The target is Immunity protein 50 from Pedobacter.

Target sequence: MTVFTFKDWVLSVDHESTKFTYTAVENGSAEDCNCNDCLNYIQNRNNIFPEQVKNLFNQLGIDYHKESEVWRMYKENDGTHRYSLIFHFKGSFEGTDCLALLNESQTIKLNPITDFFKIGFTNGNDLTYFKDKNDLVQIEIEINIPWVIENTLESEW

Starting minibinder: NDEEYKKLLEIIEKFGEELKELKEKDEEEMIEVAKEETFNIIHMIRSSKLDKETKKELFIALAEVLAELGLTELASGLLHFMRHFFR

Folding the sequences together gives this model.
């Protein structure tokens, strides 16, 4: 187990187990979909992760190309599209649980990294690549990205 | 658990009623509320301790509310999420 700090969180990770799991995954969820929203995500994916998040993912053993889930929710007023992402690592965390206030009709509480990238942690295994579903931290990401494939394919929403 | 299911179903039904009222008064506000609250409700359903079949029922109920109000692209986004969630 490797222990380190990210923002206000203390993260404990089994890096070897996490890296092994992601190495065994062939594609991120977007490649399995082939819808326009996922194609747009694939075209953006190499350019949208902040350097500090790439560094975090390297410390965790996560391949940022291999999201467990990617989902376009809607088009923002500024023309960017709001996407939700899920990743996991084997380990634990101390700090704010991004879903702790959700049950009282609150929004999820994510930490902004940039104007367009927010991240948080919770305990969860939704759509995880990990065969052993115990001791998983679920990474919740919201990101706003431009439409970069053919404009005729862009949703009005 | 039955109580968590009933709570989430009630949230979806109240959401639908709220959107109906907003649609008659200010459709642009209705759309903005729909976008944000749909996202929150999806996270509530996903993070619940209900089994996958019960979660599927709730996602379908939410999609039906959205579709009834003419929010077909938002409903389609939810169906896309469901395909991944239930693989």
């Amino acid at each position: 187990m490797t222990v380190f700090t990210f923002k206000d969180w203390v993260l404990s990770v089994d890096h070897e187990s996490t890296k092994f799991t992601y190495t065994a995954v062939e594609n991120g969820s977007a490649e399995d979909c082939n819808c326009n929203d996922c194609l747009n995500y694939i075209q953006n994916r190499n350019n949208i992760f902040p350097e500090q998040v790439k560094n975090l993912f390297n410390q965790l053993g996560i391949d940022y190309h291999k999201e467990s889930e990617v989902w376009r929710m809607y088009k923002e007023n500024d023309g960017t599209h709001r996407y939700s992402l899920i990743f996991h690592f084997k380990g634990s965390f101390e700090g704010t649980d991004c879903l702790a206030l959700l049950n009282e009709s609150q929004t999820i509480k994510l930490n902004p990294i940039t104007d367009f990238f927010k991240i948080g942690f919770t305990n969860g295994n939704d759509l995880t690549y990990f065969k052993d579903k115990n001791d998983l931290v679920q990474i919740e990401i919201e990101i706003n990205i431009p439409w970069v494939i053919e404009n005729t394919l862009e949703s009005e929403w | 658990n039955d109580e968590e299911y009933k709570k989430l179903l009630e949230i979806i039904e109240k959401f639908g009623e709220e959107l109906k009222e907003l649609k008659e008064k200010d459709e642009e506000e209705m759309i903005e509320v729909a976008k944000e609250e749909t996202f929150n409700i999806i996270h509530m359903i996903r993070s619940s301790k209900l089994d996958k079949e019960t979660k599927k029922e709730l996602f379908i109920a939410l999609a039906e509310v959205l579709a009834e109000l003419g929010l077909t692209e938002l409903a389609s986004g939810l169906l896309h999420f469901m395909r991944h969630f239930f693989r």

All structures and binding outcomes here come from computation rather than measurement.

Q: How does the starting binder fare with K35→F, I42→F and R87→I?

A: It ranks far lower, so the start remains the working design. On the binder's second helix, K35 lies against target Y74 and W157 and hydrogen-bonds to the K75 backbone, while I42 rests on target W71 and M73. The terminal R87 only grazes target S29. The mutant cannot be placed reliably on the target. The phenylalanines may crowd the interface, but no single mutation can be blamed.

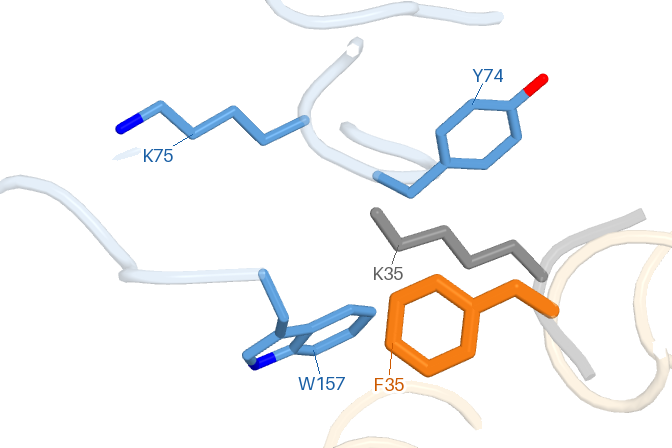
K35→F beside target Y74, K75 and W157, with the old side chain gray, the new one orange and target residues blue. In every panel, a dashed line is a polar contact in that particular model; a bond that most other predictions lack is treated as absent in the text.

Q: What follows from K7→L, F81→L and H84→Y?

A: Computed binding goes down, and the mutant is set aside. Binder position 7, on the first helix, hardly reaches the target. On the fourth helix, leucine at 81 meets target W71 as phenylalanine does. The clearer change is at 84, where histidine touches target C33 and hydrogen-bonds to E69, whereas tyrosine merely leans on E69. Losing that polar contact may contribute.

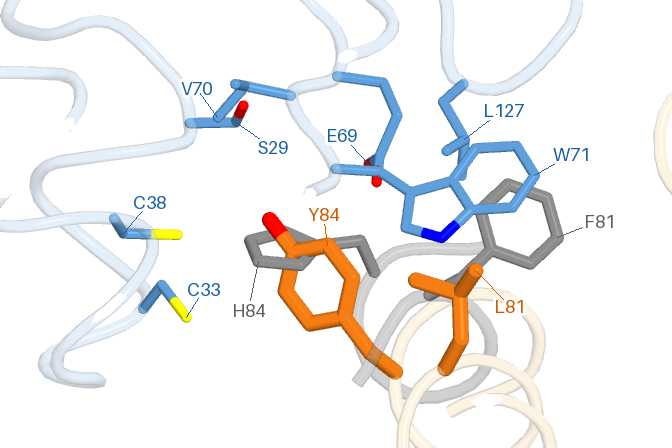
H84→Y and F81→L near target C33, E69 and W71.

Q: What do D2→K, S47→K and E73→D do together?

A: They bring a predicted gain, and this mutant becomes the working design. Binder position 2 has no lasting target contact either way. On the second helix, S47 only brushes target L99 and L102, but the longer lysine lies along L99 and hydrogen-bonds to the N123 backbone.

On the fourth helix, E73 contacts target W157 and bonds to its backbone. The shorter aspartate instead forms a salt bridge with target R72, rests against Y74 and bonds to the K75 backbone. Binder N40 also gains a bond to the target I108 backbone, while binder K35 loses its bond to K75. Both 47 and 73 plausibly contribute, though neither is isolated here.

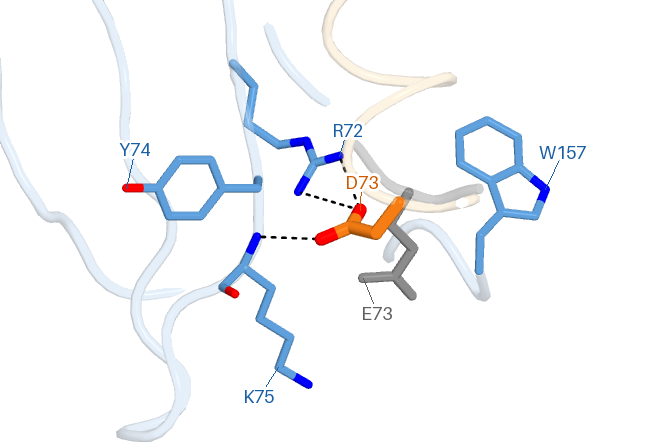
E73→D with target R72, Y74, K75 and W157, the old binder laid onto the new pose.

Q: How does a mutant carrying K35→W, F39→M and S76→F compare?

A: It shows a large predicted loss and is dropped. In the working design, binder K35 touches target Y74, F39 spreads over a patch including target W71, M73 and I108, and S76 sits against target W157. The mutant yields no trustworthy pose, so excess bulk at 35 or 76 is only a guess at the cause.

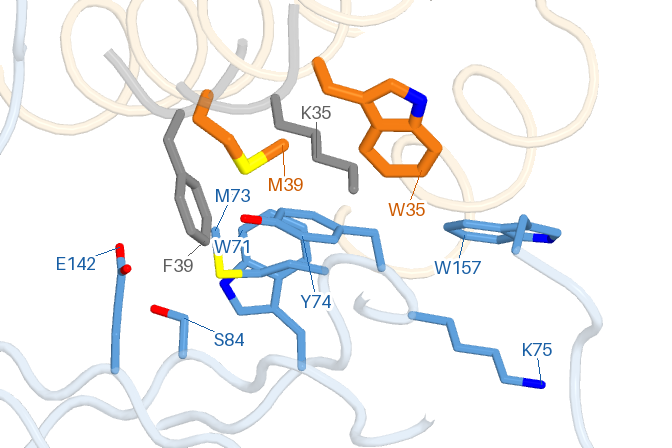
F39→M and K35→W among target W71, M73, Y74 and W157.

Q: What is the effect of M44→E alone?

A: It is expected to hurt, so methionine stays. From the binder's second helix, M44 lies against target L102 and Q106. Glutamate keeps Q106 but trades L102 for L101, and binder K47 loses its bond to the target N123 backbone. A charged group probably suits this leucine-bearing stretch less well than a flexible, nonpolar side chain.

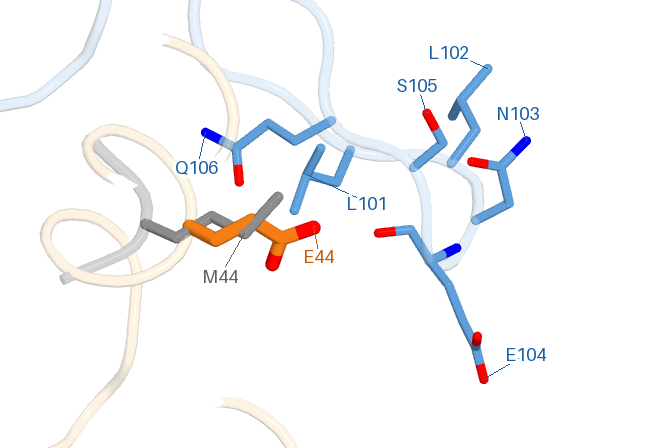
M44→E beside target L101, L102 and Q106.

Q: And D73→Y on its own?

A: This is computed to be strongly unfavorable, and D73 is kept. Tyrosine reaches target W157 and hydrogen-bonds to E156, but gives up the aspartate's contacts with target R72, Y74 and K75. A small carboxylate can pair with arginine while accepting a backbone hydrogen bond, and a large neutral ring appears to be a poor substitute.

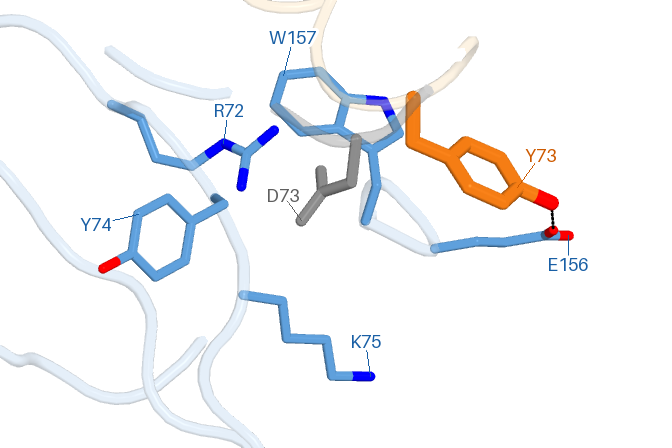
D73→Y with target R72, Y74, K75, E156 and W157.

Q: Where do I11→S, F81→W and R83→F leave the design?

A: The mutant ranks lower and is not kept. Binder I11 has only a glancing contact with target Q106, as R83 does with target C33 and C35, and both replacements lose touch. Tryptophan at 81 still meets target W71. Elsewhere, binder D73 loses target Y74 and the K75 backbone, so the larger rings may disturb how the fourth helix sits.

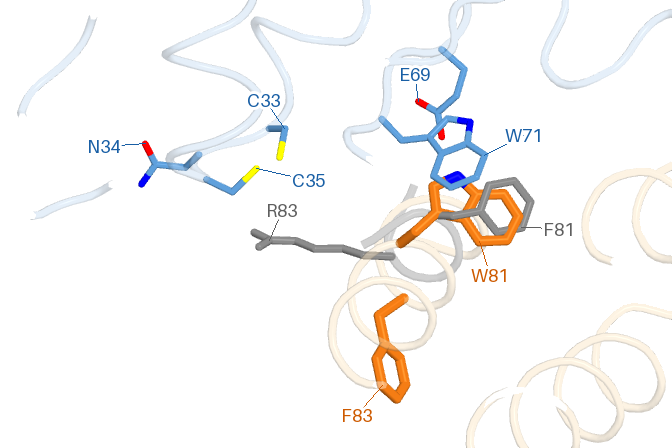
F81→W and R83→F near target C33, C35 and W71.

Q: What happens with E37→D, N40→E and R87→S?

A: Computed binding falls sharply, and the working design stands. Binder E37 and R87 have only faint contacts, which vanish. N40, on the second helix, nestles among target L102, Q106, T107 and I108 and hydrogen-bonds to the backbones of Q106 and I108. Glutamate retains only T107, the pose shifts, and binder D73 loses its salt bridge to target R72. An amide both donates and accepts hydrogen bonds, whereas a carboxylate only accepts, making position 40 the likeliest cause.

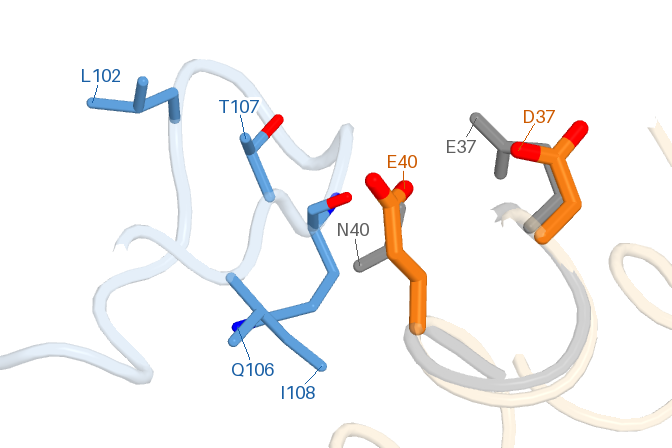
N40→E and E37→D beside target L102, Q106, T107 and I108.

Q: What does F85→Y do?

A: It is expected to help, and Y85 joins the working design. At the end of the binder's fourth helix, phenylalanine skims target E69 and L127. Tyrosine skims these and D126, and neighboring binder H84 gains a hydrogen bond to target S29. A hydroxyl may suit this acidic edge, though such light contacts do not fully explain the result.

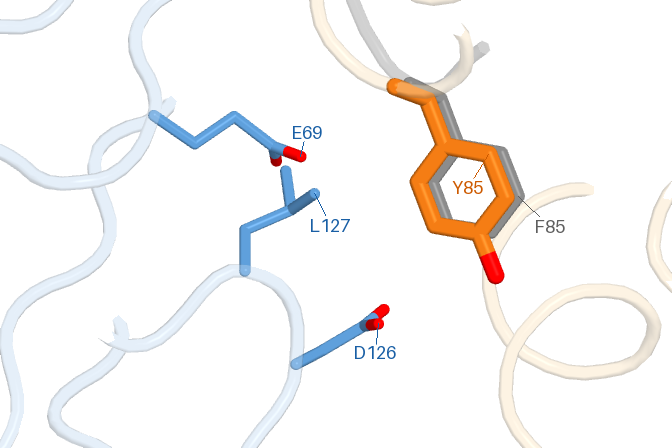
F85→Y near target E69, D126 and L127.

Q: How do F39→A, F81→Q and R87→K fare?

A: The mutant ranks higher, and all three mutations are carried forward. Binder F39 rests on target W71 and M73, whereas alanine just brushes M73 and I108. Glutamine at 81 keeps the contact with target W71. R87 has a salt bridge to target D32, which lysine scarcely reaches. Meanwhile, binder K35 gains a salt bridge to target E76. Removing bulky rings may let the helices settle better, but the contacts explain little and the credit cannot be divided.

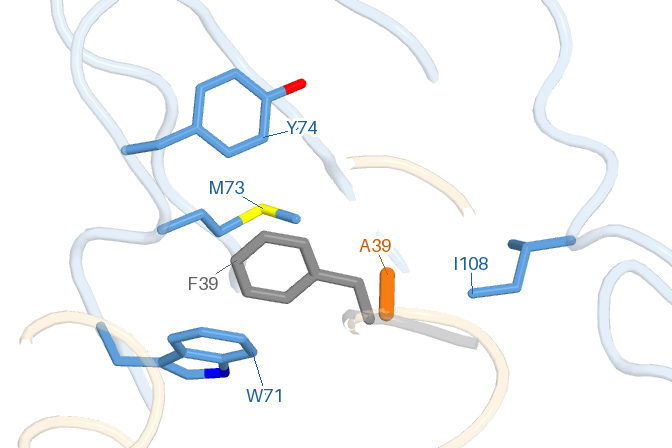
F39→A with target W71, M73, Y74 and I108.

Q: What comes of K47→R, T72→E and R83→H?

A: Computed binding is about unchanged, and the working design stays as it is. Arginine at binder position 47 keeps target L99 and the N123 backbone bond, loses L102 and adds a hydrogen bond to T122. On the fourth helix, glutamate at 72 meets target W157 more fully than threonine, while histidine at 83 draws back from target C33. These changes may each be minor, or they may cancel.

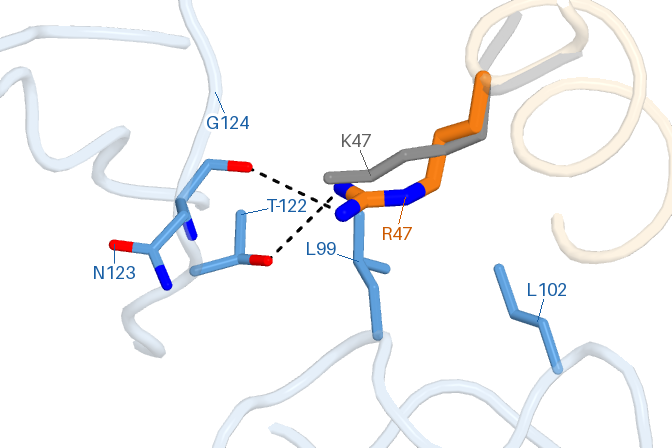
K47→R beside target L99, L102, T122 and N123.

Q: How does the design respond to E36→D, H80→N and H84→V?

A: The predicted loss is large, so the mutations are discarded. Binder position 36 is marginal with either acid. H80 fits against target C35, D37 and W71 and bonds to the R72 backbone, while H84 touches target C33 and bonds to S29 and the V70 backbone. Asparagine and valine make only fleeting contacts. They probably lack the reach that lets histidine combine ring packing with hydrogen bonding.

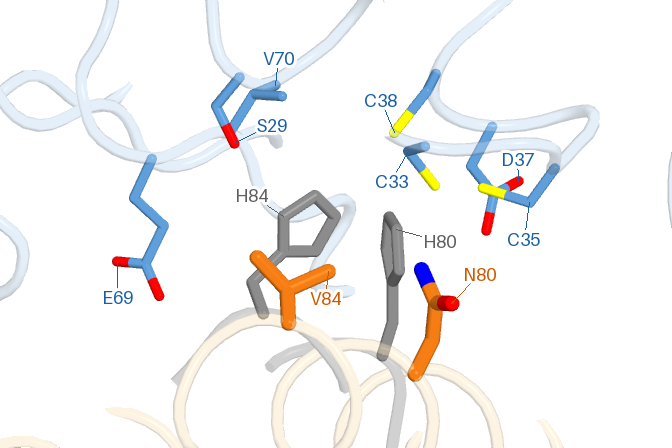
H80→N and H84→V among target S29, C33, C35, D37 and V70.

Q: What about A39→L, R46→G and R83→F?

A: This mutant ranks much lower and is left behind. Binder A39 sits lightly by target M73 and I108, R46 forms salt bridges with target E69 and D126, and R83 touches target C33. No dependable pose emerges for the mutant. Glycine removes the charge at 46 and tends to loosen a helix, but the other mutations may share the blame.

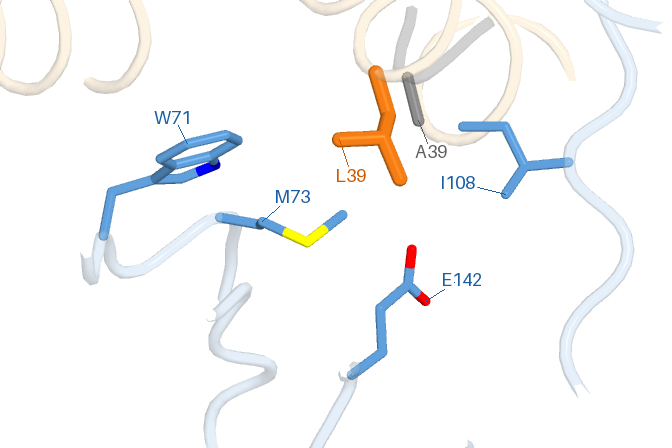
A39→L near target W71, M73, I108 and E142.

Q: What does R46→T do by itself?

A: Computed binding drops steeply, and R46 is retained. Threonine loses the salt bridges to target E69 and D126, keeping only a faint contact with D126. The bridges from binder K35 to target E76 and binder D73 to target R72 also disappear. This acidic site seems to need a long, positive side chain, which may steady the wider interface.

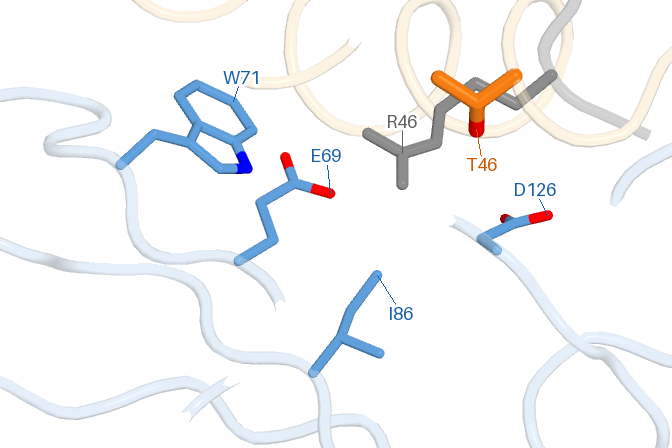
R46→T with target E69, W71, I86 and D126.

Q: How do K35→R, H80→N and H84→F compare with the working design?

A: They are computed to be highly unfavorable and are not adopted. Arginine at binder position 35 keeps target Y74 but exchanges the E76 salt bridge for a bond to the K75 backbone. Asparagine at 80 makes no lasting contact. Phenylalanine at 84 presses against target S29, C33, C38, E69 and V70, yet cannot form histidine's hydrogen bonds. Broader packing at 84 does not seem to offset the combined losses.

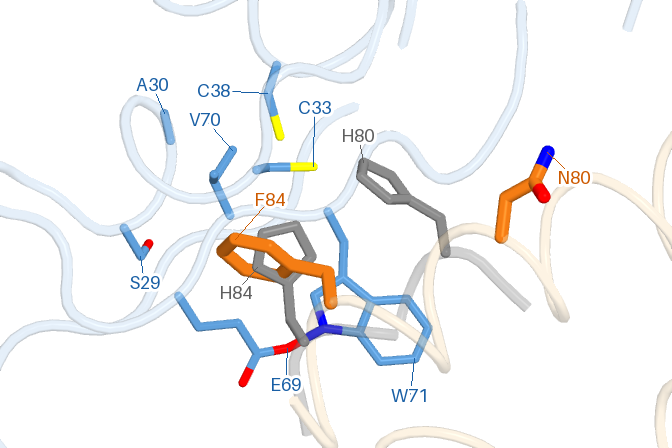
H84→F and H80→N among target S29, C33, C38, E69, V70 and W71.

Q: What is the outcome of K35→M?

A: It is expected to hurt considerably, and lysine stays. Methionine keeps target Y74 and adds W157 but cannot form the salt bridge to E76. Binder N40 also loses its bond to the target I108 backbone. Nonpolar length alone appears insufficient here, pointing to a role for lysine's charged tip.

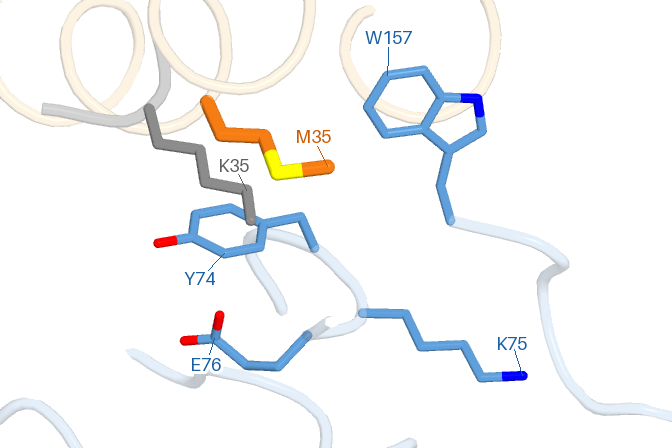
K35→M beside target Y74, K75, E76 and W157.

The best design overall carries D2→K, F39→A, S47→K, E73→D, F81→Q, F85→Y and R87→K. It ranks far higher than the start, and its interface is modelled with confidence.

Final sequence: NKEEYKKLLEIIEKFGEELKELKEKDEEEMIEVAKEETANIIHMIRKSKLDKETKKELFIALAEVLAELGLTDLASGLLHQMRHYFK

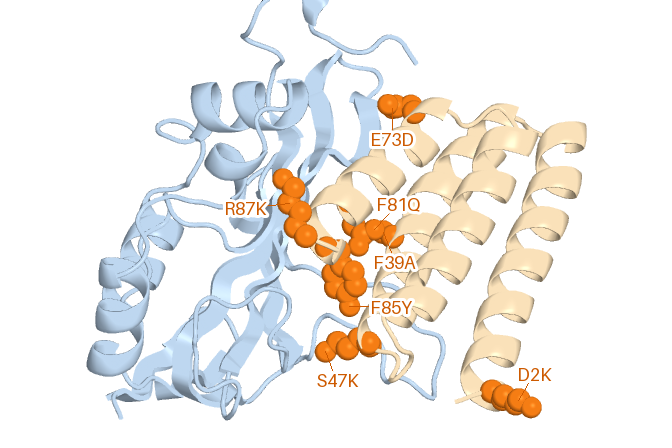
The final complex, with the target pale blue, the binder pale orange and side chains that differ from the start as orange spheres.

The predictions favor a binder whose second and fourth helices present well-placed charges: K35 for target E76, R46 for target E69 and D126, and D73 for target R72 and the K75 backbone. A single neutral substitution at any of these brings a large predicted loss. They also favor nonpolar M44 over glutamate beside target L102, and tyrosine over phenylalanine at binder position 85.

Evidence from combined mutations is less certain. It supports an amide at binder position 40 for the target I108 backbone, a long basic residue at 47 for target L99 and N123, and histidines at 80 and 84 between the target's C33–D37 region and its V70–R72 strand. Binder I42 and Q81 cover target W71, and large rings at 39 and 81 appear unnecessary. Above all, the predictions argue against trading salt bridges and hydrogen bonds for hydrophobic bulk.